Reworking a nanobody against a helix-turn-helix protein

The target is an HTH cro/C1-type domain-containing protein from Paracoccaceae, possibly just one domain of it: MAKLNKYLEAAKLGQAVFSESIGVTQATVSRLARGKMVPSLELALAIEVVTNGAVPVSSWVTPQPANPSSDIIQEAS

The starting binder is a nanobody (VHH): EVQLVESGGGVVQPGGSLRLSCVASRISSSIGTMAWYRQTPGNQRDWLATILRNGGADYADSVKGRFTVSRDNAKNTVYLQMNSLRPEDTALYYCRDVNTDYWGQGTLVTVSS

Co-folded model of the target and the binder:
């Protein structure tokens, strides 16, 4: 479940409209929203810019198994 | 933190047009994703349109083709152009900053013969 899906629902944006805004196909947005692909860094940056930070580049990174002290991969912002 | 002020509401005859404005203040960067809603007495707020920072926009089926959302990022302002207005468009119109969930106080639109 990607932050992108939650963002599109909150903003009431269709995948087709969003795909045009970031220069990809609707099918690509569908896969991104369902967590079936990870965008390139370039695409992740475009998504972060267009969403004004609501879907940051960091949201696409899969956490590694954390050390016991923290799950130190906490959201920094 | 962000403060949103809507304006441009008024009384118009059916078939007429109005342009609403939403000005954001108290913001350290440009406004992000913005949306327009409207509310009639006794009902929940209805979503009308959303506009992305880069200008991409989506609309509710009930207003598609009649309403157009646009933005002027230099002025931190979002607009709603409403054409072919009908009595059922009578409502209090709100803008919303989607990322922060702040709302303006609303501007009243009355469509009446």
């Amino acid at each position: 479940m990607a932050k992108l899906n939650k963002y599109l629902e909150a903003a009431k944006l269709g995948q087709a409209v969003f795909s045009e805004s970031i220069g990809v196909t609707q099918a690509t947005v569908s896969r991104l929203a369902r967590g079936k692909m990870v965008p390139s860094l370039e695409l992740a940056l475009a998504i972060e810019v267009v969403t004004n930070g609501a879907v940051p580049v960091s949201s696409w990174v899969t956490p590694q198994p954390a050390n016991p002290s923290s799950d130190i991969i906490q959201e920094a912002s | 933190e962000v403060q949103l002020v809507e304006s441009g509401g008024g009384v118009v005859q059916p078939g007429g047009s109005l342009r609403l404005s939403c000005v954001a203040s108290r913001i350290s960067s440009s406004i992000g994703t913005m949306a327009w809603y409207r509310q009639t007495p006794g009902n929940q707020r209805d979503w009308l349109a959303t506009i992305l920072r880069n200008g991409g926009a989506d609309y509710a089926d009930s207003v598609k083709g009649r309403f157009t959302v646009s933005r002027d990022n230099a002025k931190n302002t979002v607009y709603l152009q409403m054409n072919s207005l009908r009595p059922e468009d009578t409502a209090l119109y709100y803008c919303r900053d989607v990322n922060t969930d702040y709302w303006g106080q609303g501007t009243l639109v009355t469509v009446s013969s």

The site includes the target's helical residues Tyr7, Ala10, Ala11, Val17, Ser21, Val50 and Thr51, with Lys12, Leu13, Gly14 and Asn52 in loops. The binder meets it with all three CDR loops and with framework residue Trp47, which rests on the target's Lys12. Numbering runs sequentially along each chain and follows no antibody scheme.

Nothing here has been tested at the bench: structures and binding outcomes alike come from a model. Each trial makes substitutions in the best binder so far, called the parent.

Q: What do Thr33Arg and Arg96Met do to the starting binder?

A: Computed binding goes down sharply. In the parent, Thr33 in CDR1 hydrogen bonds to the target's Tyr7, and Arg96 in CDR3 to the backbone of its Ala10. Arginine is much longer than threonine, and methionine lacks arginine's hydrogen bond donors. The variant has no reliable placement on the target, so its contacts cannot be read.

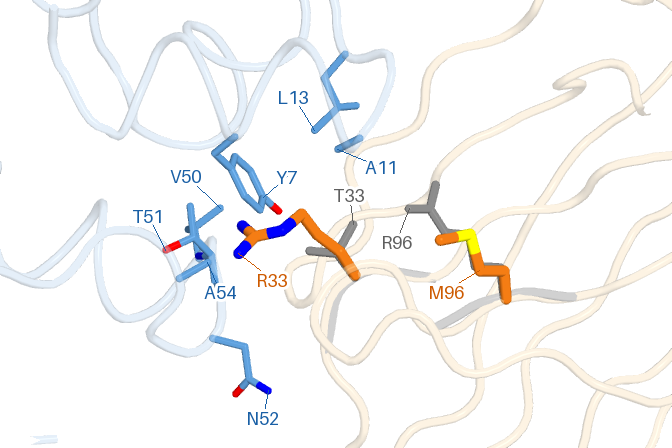
Thr33Arg and Arg96Met laid onto the parent's pose near target Tyr7, Ala11 and Thr51, with old side chains gray, new ones orange and target residues blue. These views use one predicted model apiece and draw its polar contacts as dashes; the discussion ignores those that don't recur across predictions.

Q: How do Gly56Tyr and Asn99His fare?

A: The calculation disfavors them. Gly56 in CDR2 only grazes the target's Val17 and Ser21, whereas tyrosine lies against Glu20 and Ser21. In CDR3, histidine rests on the target's Ala54 but gives up asparagine's hydrogen bonds to the Thr51 and Asn52 backbone. That loss may outweigh the added packing, which includes binder Thr33 on Tyr7 and Val98 on Ala10.

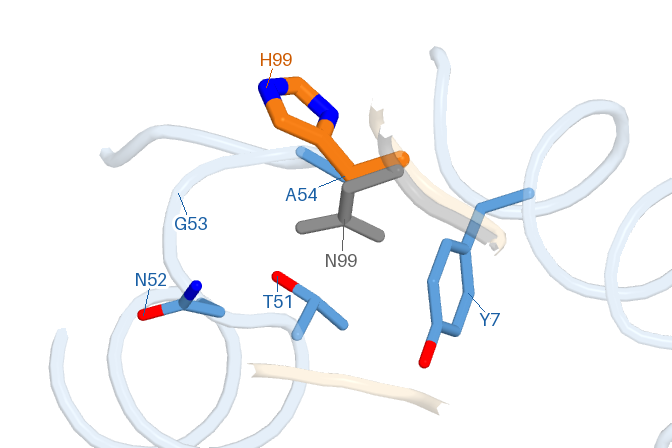
Asn99His beside target Thr51, Asn52 and Ala54.

Q: What about Leu52Pro with Asp58Asn, both in CDR2?

A: This is expected to be a much weaker binder, and the model cannot settle on a pose. The parent's Leu52 sits against the target's hydrophobic Leu13 and Val50, while Asp58 touches Leu13 and Val17 and hydrogen bonds to the Gly14 backbone. Proline shortens the first side chain and constrains the loop, and asparagine removes the second one's charge. Either could be responsible.

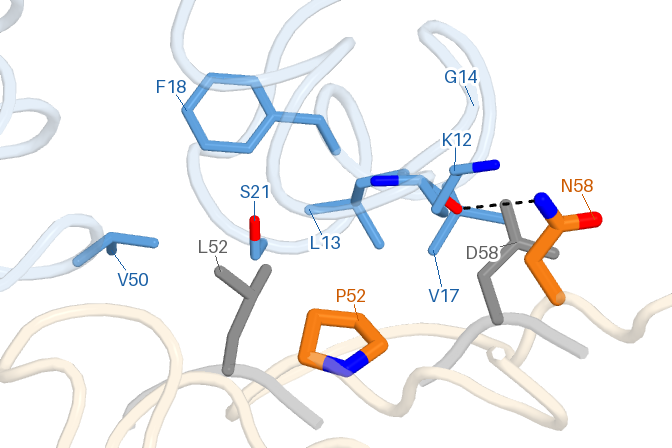
Leu52Pro and Asp58Asn near target Leu13, Gly14, Val17 and Val50.

Q: What happens with Gly32Asp and Asp58Thr?

A: They are predicted to be very harmful, leaving no dependable pose. Gly32 in CDR1 only brushes the target's Asn52, and aspartate adds bulk and charge there. Threonine at 58 may be unable to reproduce aspartate's bond to the Gly14 backbone.

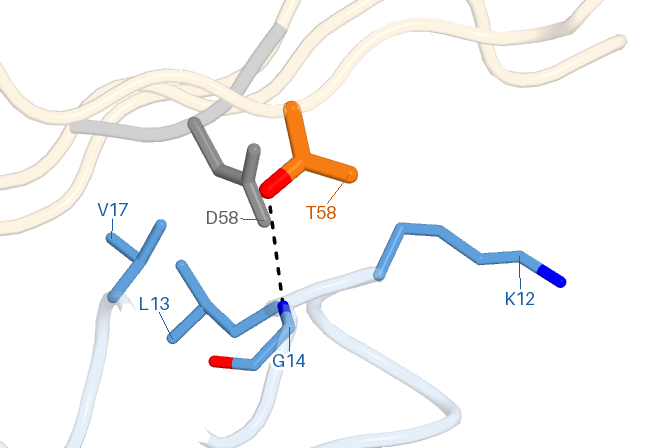
Asp58Thr near target Leu13, Gly14 and Val17.

Q: How does CDR3 respond to Val98Tyr and Asn99Ser?

A: The variant is inferior by the score. Where valine touched the target's Ala11, tyrosine covers both Ala10 and Ala11 and hydrogen bonds to the Ala10 backbone, but binder Arg96 loses its own bond to that backbone. Serine, shorter than asparagine, drops the bonds to Thr51 and Asn52 and finds no lasting contact. The gain at 98 apparently does not cover these losses.

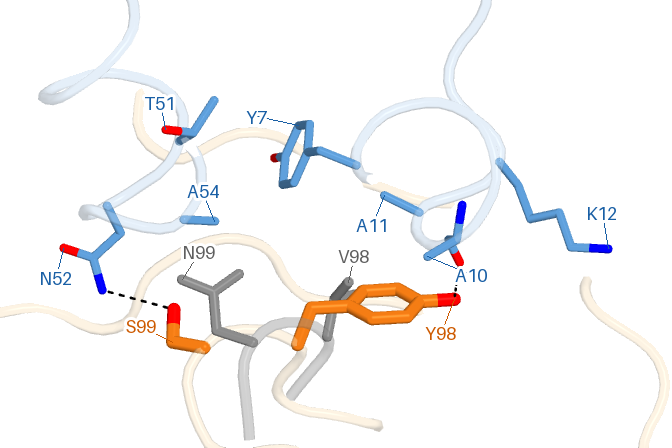
Val98Tyr and Asn99Ser with target Ala10, Ala11, Thr51 and Asn52.

Q: What comes of Gly32Lys and Leu52Tyr?

A: Computed binding falls steeply, and the binder's position becomes uncertain. Lysine puts a long, charged chain where glycine skimmed the target's Asn52. Tyrosine's rigid ring and hydroxyl may fit poorly where leucine lay against Leu13 and Val50.

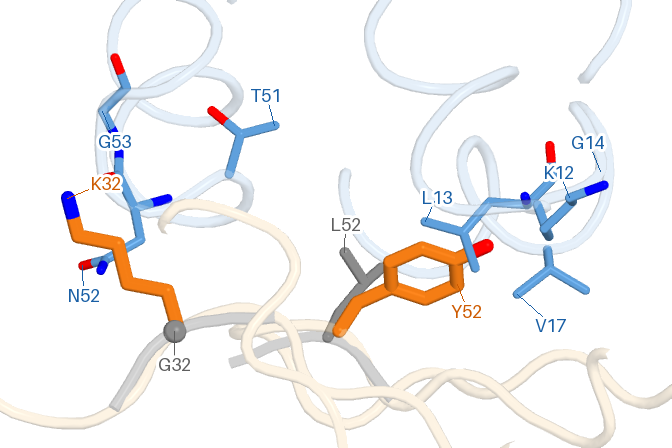
Leu52Tyr and Gly32Lys laid onto the parent's pose near target Leu13, Val17 and Asn52.

Q: And Gly56His with Val98Ser?

A: A weaker binder is expected. Histidine reaches the target's Glu20 and Ser21, as tyrosine did, and serine still touches Ala11. The contacts alone do not explain the decline, though serine offers less nonpolar surface than valine to an alanine's methyl group.

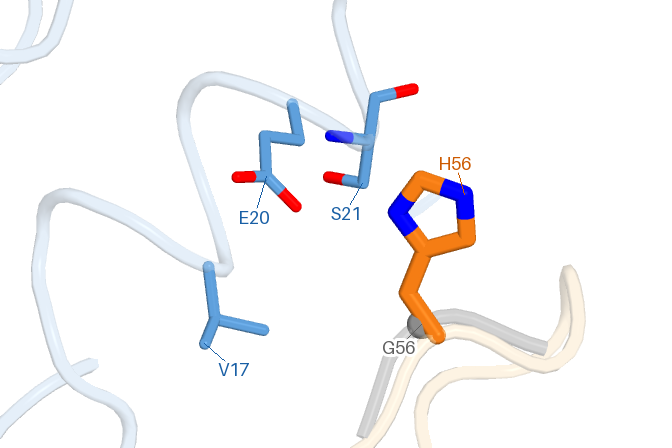
Gly56His beside target Val17, Glu20 and Ser21.

Q: What is the effect of Arg53Asn and Asn54Met in CDR2?

A: The calculation favors the pair, and this variant becomes the parent. Arg53 hydrogen bonded to the target's Asn52, but the shorter asparagine bonds to the Val49 backbone and rests against Val50. Met54 gives up a bond to the Ser21 backbone with no consistent contact in return, while binder Val98 picks up Ala10. The close fit of Asn53 is a plausible source of the gain, although neither substitution is tested alone.

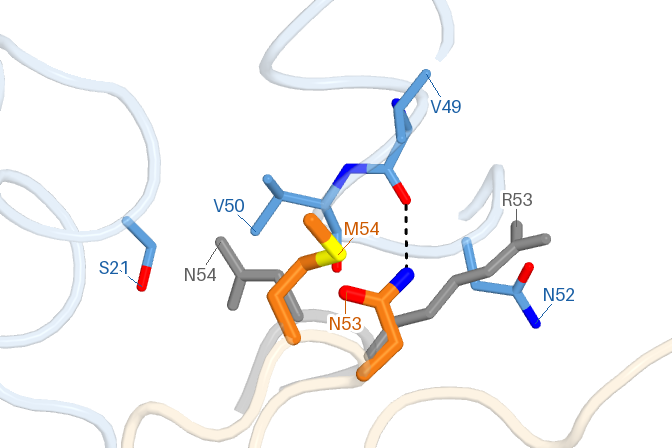
Arg53Asn and Asn54Met with target Ser21, Val49, Val50 and Asn52.

Q: How does the new parent take Thr50Ile and Arg96Lys?

A: The result is far inferior by the score, with no trustworthy pose. Thr50 in CDR2 both hydrogen bonds to the target's Ala11 backbone and nestles against Ala11 and Leu13. Isoleucine keeps the branched shape but lacks the hydroxyl. Lysine retains the charge at 96, though it may not copy arginine's bond to Ala10.

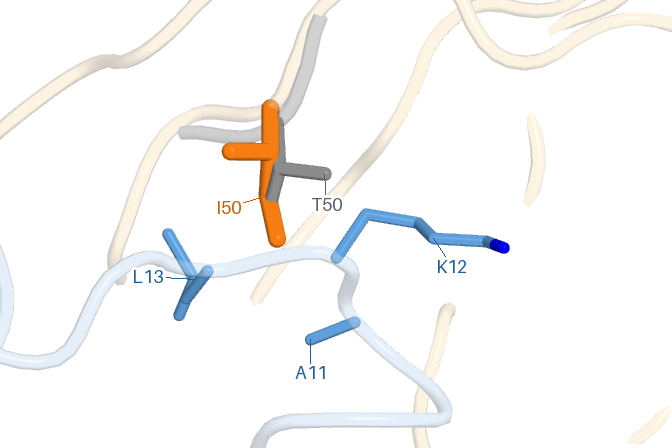
Thr50Ile laid onto the parent's pose by target Ala11, Lys12 and Leu13.

Q: What follows from Leu52Trp and Asp58Asn?

A: The calculation strongly disfavors them and cannot place the binder with confidence. Tryptophan may be too large for leucine's spot on the target's Leu13 and Val50. Asparagine swaps one of aspartate's acceptor oxygens for a donor group, which could upset the bond to the Gly14 backbone. Both trials of Asp58Asn also change Leu52, so its own effect is unknown.

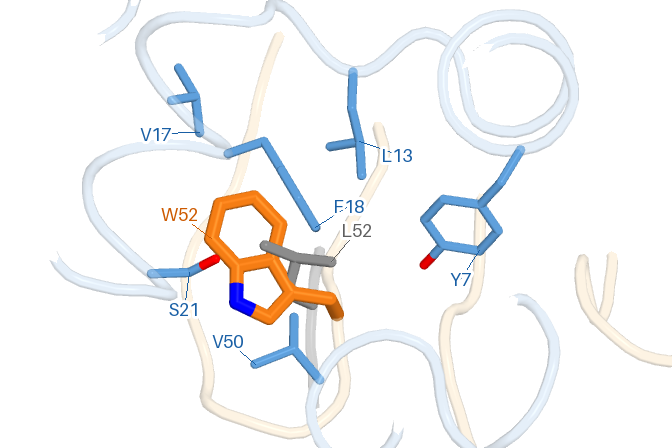
Leu52Trp among target Leu13, Val17, Phe18 and Val50.

Q: Where do Thr50Tyr and Val98Thr lead?

A: Predicted binding drops a long way, and no convincing pose emerges. Tyrosine has a hydroxyl, but it sits much farther out than threonine's and seems ill placed for the target's Ala11 backbone. Threonine at 98 keeps valine's shape while bringing a polar group to Ala10 and Ala11.

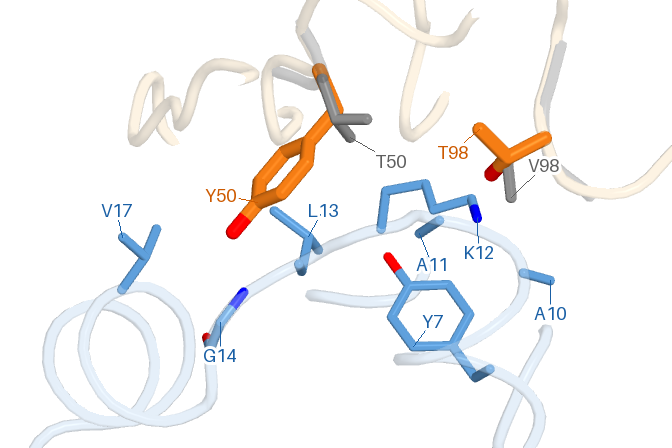
Thr50Tyr and Val98Thr laid onto the parent's pose near target Ala10, Ala11 and Leu13.

Q: What do Arg26His and Asn53Gly change?

A: Computed binding goes down. Position 26 in CDR1 has no regular contact with the target as either residue. Glycine at 53 loses both the bond to the target's Val49 backbone and the packing on Val50, and merely grazes Asn52. This suggests that the Asn53 side chain does useful work.

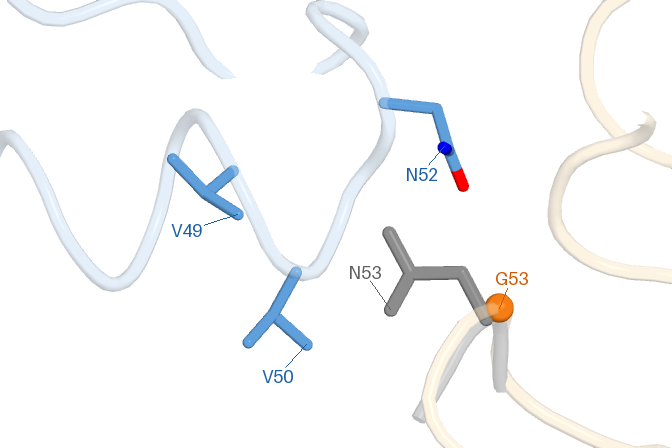
Asn53Gly near target Val49, Val50 and Asn52.

Q: What about Asp58Leu together with Arg96Gln?

A: A far weaker binder is expected, and its pose is unresolved. Leucine might suit the target's Val17, but its side chain cannot hydrogen bond to Gly14 as aspartate's does. Glutamine is shorter than the arginine that reached the Ala10 backbone, and is uncharged.

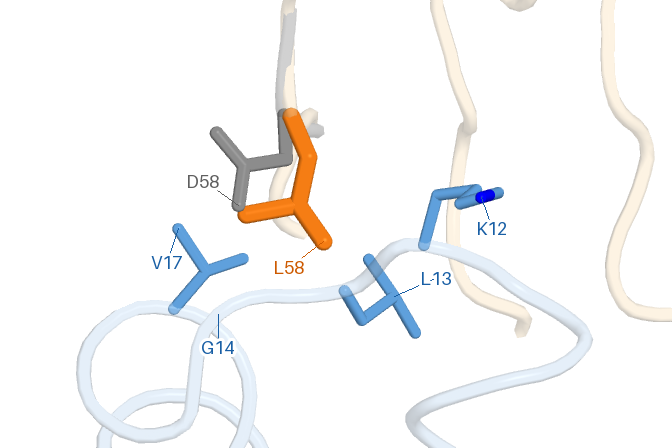
Asp58Leu laid onto the parent's pose by target Leu13, Gly14 and Val17.

Q: How do Gly32Leu and Gly56Ser turn out?

A: They are predicted to be very harmful. Leucine now leans on the target's Asn52, and serine, like glycine, hardly reaches Val17 and Ser21. No lost contact accounts for the fall. Glycine allows backbone shapes that other residues resist, so strain at 32, where every replacement has fared badly, is one possibility.

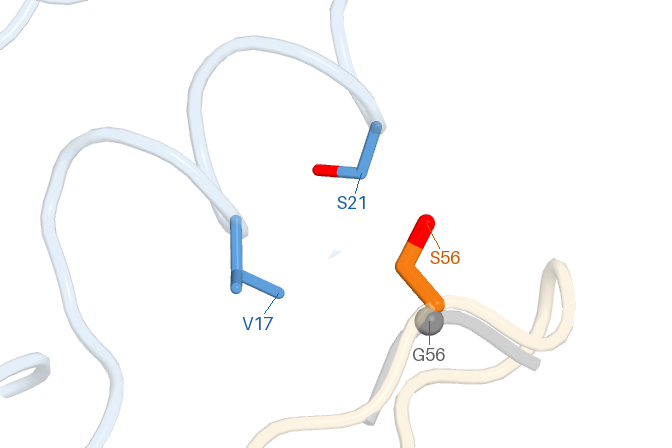
Gly56Ser near target Val17 and Ser21.

Q: What happens with Gly56Leu and Arg96Ile?

A: Computed binding goes up, and both substitutions pass into the new parent. Leucine lies against the target's Glu20 and Ser21, and binder Met54 now settles on Ser21 too. Isoleucine gives up the bond to the Ala10 backbone and makes no persistent contact, so that bond is dispensable here. The two nonpolar side chains may cover this helix well together. Tyrosine and histidine at 56 reached the same target residues in variants that lost ground, however, and Ile96 may share the credit.

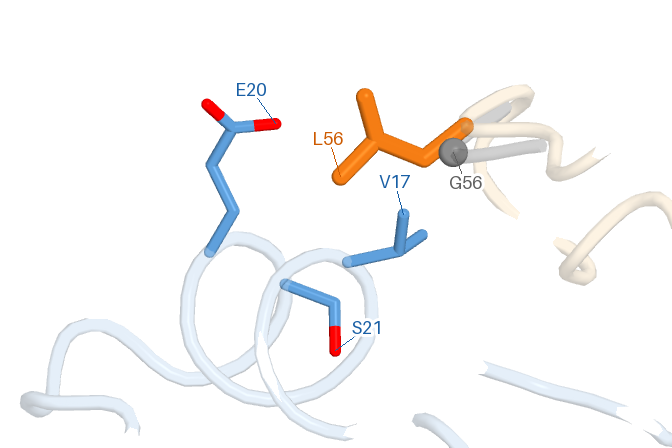
Gly56Leu beside target Val17, Glu20 and Ser21.

Q: How does this parent respond to Ser30Ala and Leu52Val?

A: The variant is much inferior by the score. Position 30 in CDR1 only skims the target's Asn52, before and after. Valine, a carbon shorter than leucine, keeps Val50 but loses Leu13, and an added contact from binder Met54 to Val50 does not make up the difference. Spanning both target residues appears to matter.

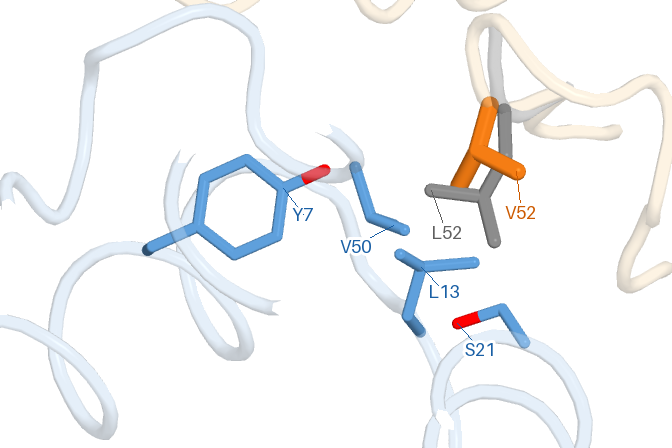
Leu52Val near target Leu13 and Val50.

Q: What do Ser30Gln and Asp58Tyr bring?

A: The calculation strongly disfavors them, with no credible pose. Glutamine lengthens a side chain at the edge of the interface, near the target's Asn52. The likelier problem is tyrosine, a large ring replacing the compact carboxylate that bonded to Gly14 beside Val17.

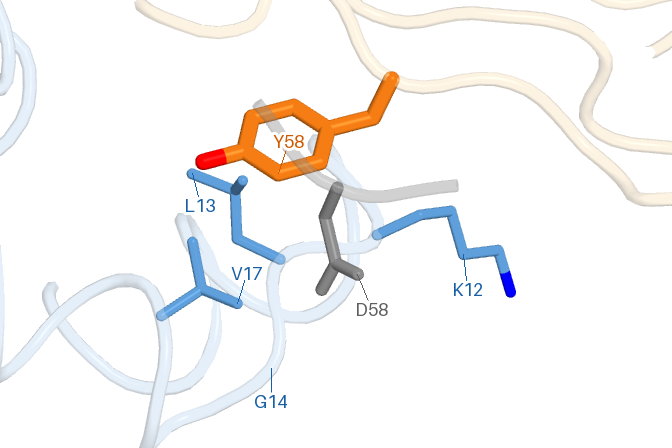
Asp58Tyr near target Leu13, Gly14 and Val17.

Q: What is the result of Ile31Ala and Thr33Ile in CDR1?

A: This is expected to be a much weaker binder. Position 31 stays in marginal contact with the target's Asn52. Isoleucine at 33 keeps threonine's packing on Tyr7 and adds Thr51, but cannot hydrogen bond to Tyr7, which bonds to binder Asn99 instead. Binder Thr50 also loses its packing on Ala11, Asn53 on Val50 and Val98 on Ala10, suggesting a shift across the interface.

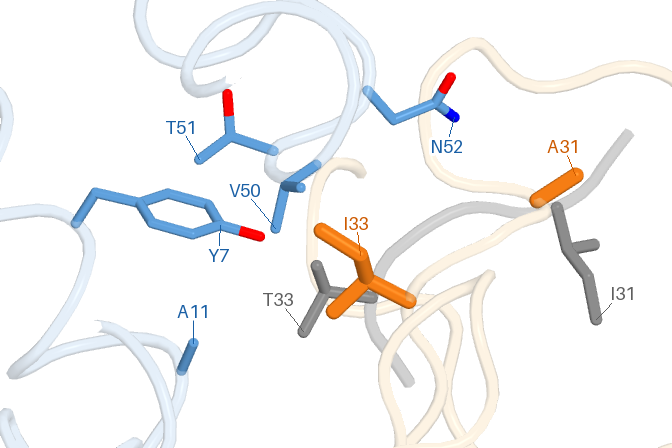
Thr33Ile and Ile31Ala with target Tyr7, Thr51 and Asn52.

Q: And Leu56Glu with Val98Ile?

A: Computed binding drops markedly. Glutamate keeps the target's Ser21 but loses Glu20, perhaps because like charges repel, and binder Met54 comes off Ser21. Isoleucine touches Ala10 and Ala11 just as valine did, so the visible damage centers on position 56.

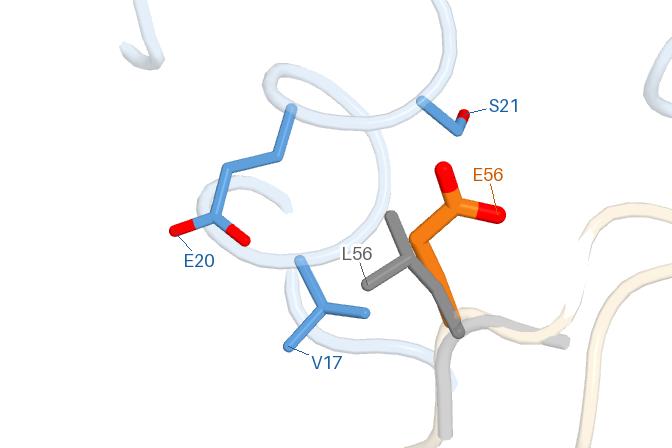
Leu56Glu near target Val17, Glu20 and Ser21.

The best design overall carries Arg53Asn, Asn54Met, Gly56Leu and Arg96Ile. It has a confidently modelled interface and is predicted to bind far better than the starting nanobody.

Its sequence is: EVQLVESGGGVVQPGGSLRLSCVASRISSSIGTMAWYRQTPGNQRDWLATILNMGLADYADSVKGRFTVSRDNAKNTVYLQMNSLRPEDTALYYCIDVNTDYWGQGTLVTVSS

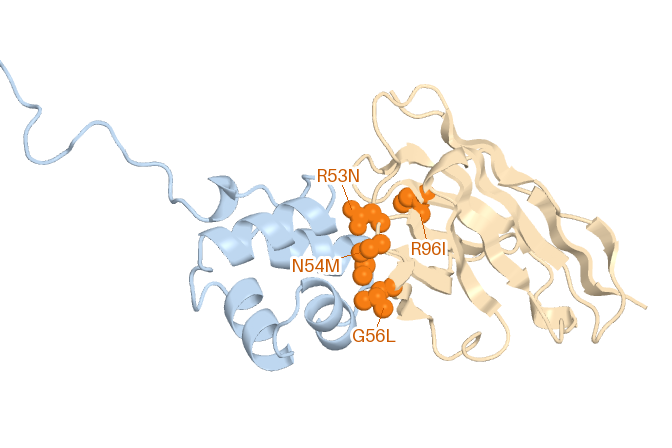
The final complex, with the target pale blue, the binder pale orange and the side chains that differ from the start as orange spheres.

For this target, the predictions favor compact polar side chains that make hydrogen bonds, mostly to exposed backbone. Binder Thr50 pairs with the target's Ala11, Asn53 with Val49, Asp58 with Gly14 and Asn99 with Thr51, while Thr33 bonds to Tyr7. Among these sit nonpolar contacts of moderate size: binder Leu52 spans the target's Leu13 and Val50, Val98 covers Ala10 and Ala11, and Met54 and Leu56 lie on Ser21, with Leu56 also reaching Glu20. Framework Trp47 stays on Lys12 and is never varied, and position 96 need not contact the target.

The predictions argue against shrinking Leu52 or making it aromatic, replacing Asp58 or Gly32, giving up the threonines at 33 and 50 or the asparagines at 53 and 99, and putting a negative charge beside the target's Glu20. Because every trial changes two residues, these preferences are inferences, firmest where several different replacements point the same way, as at 52 and 58.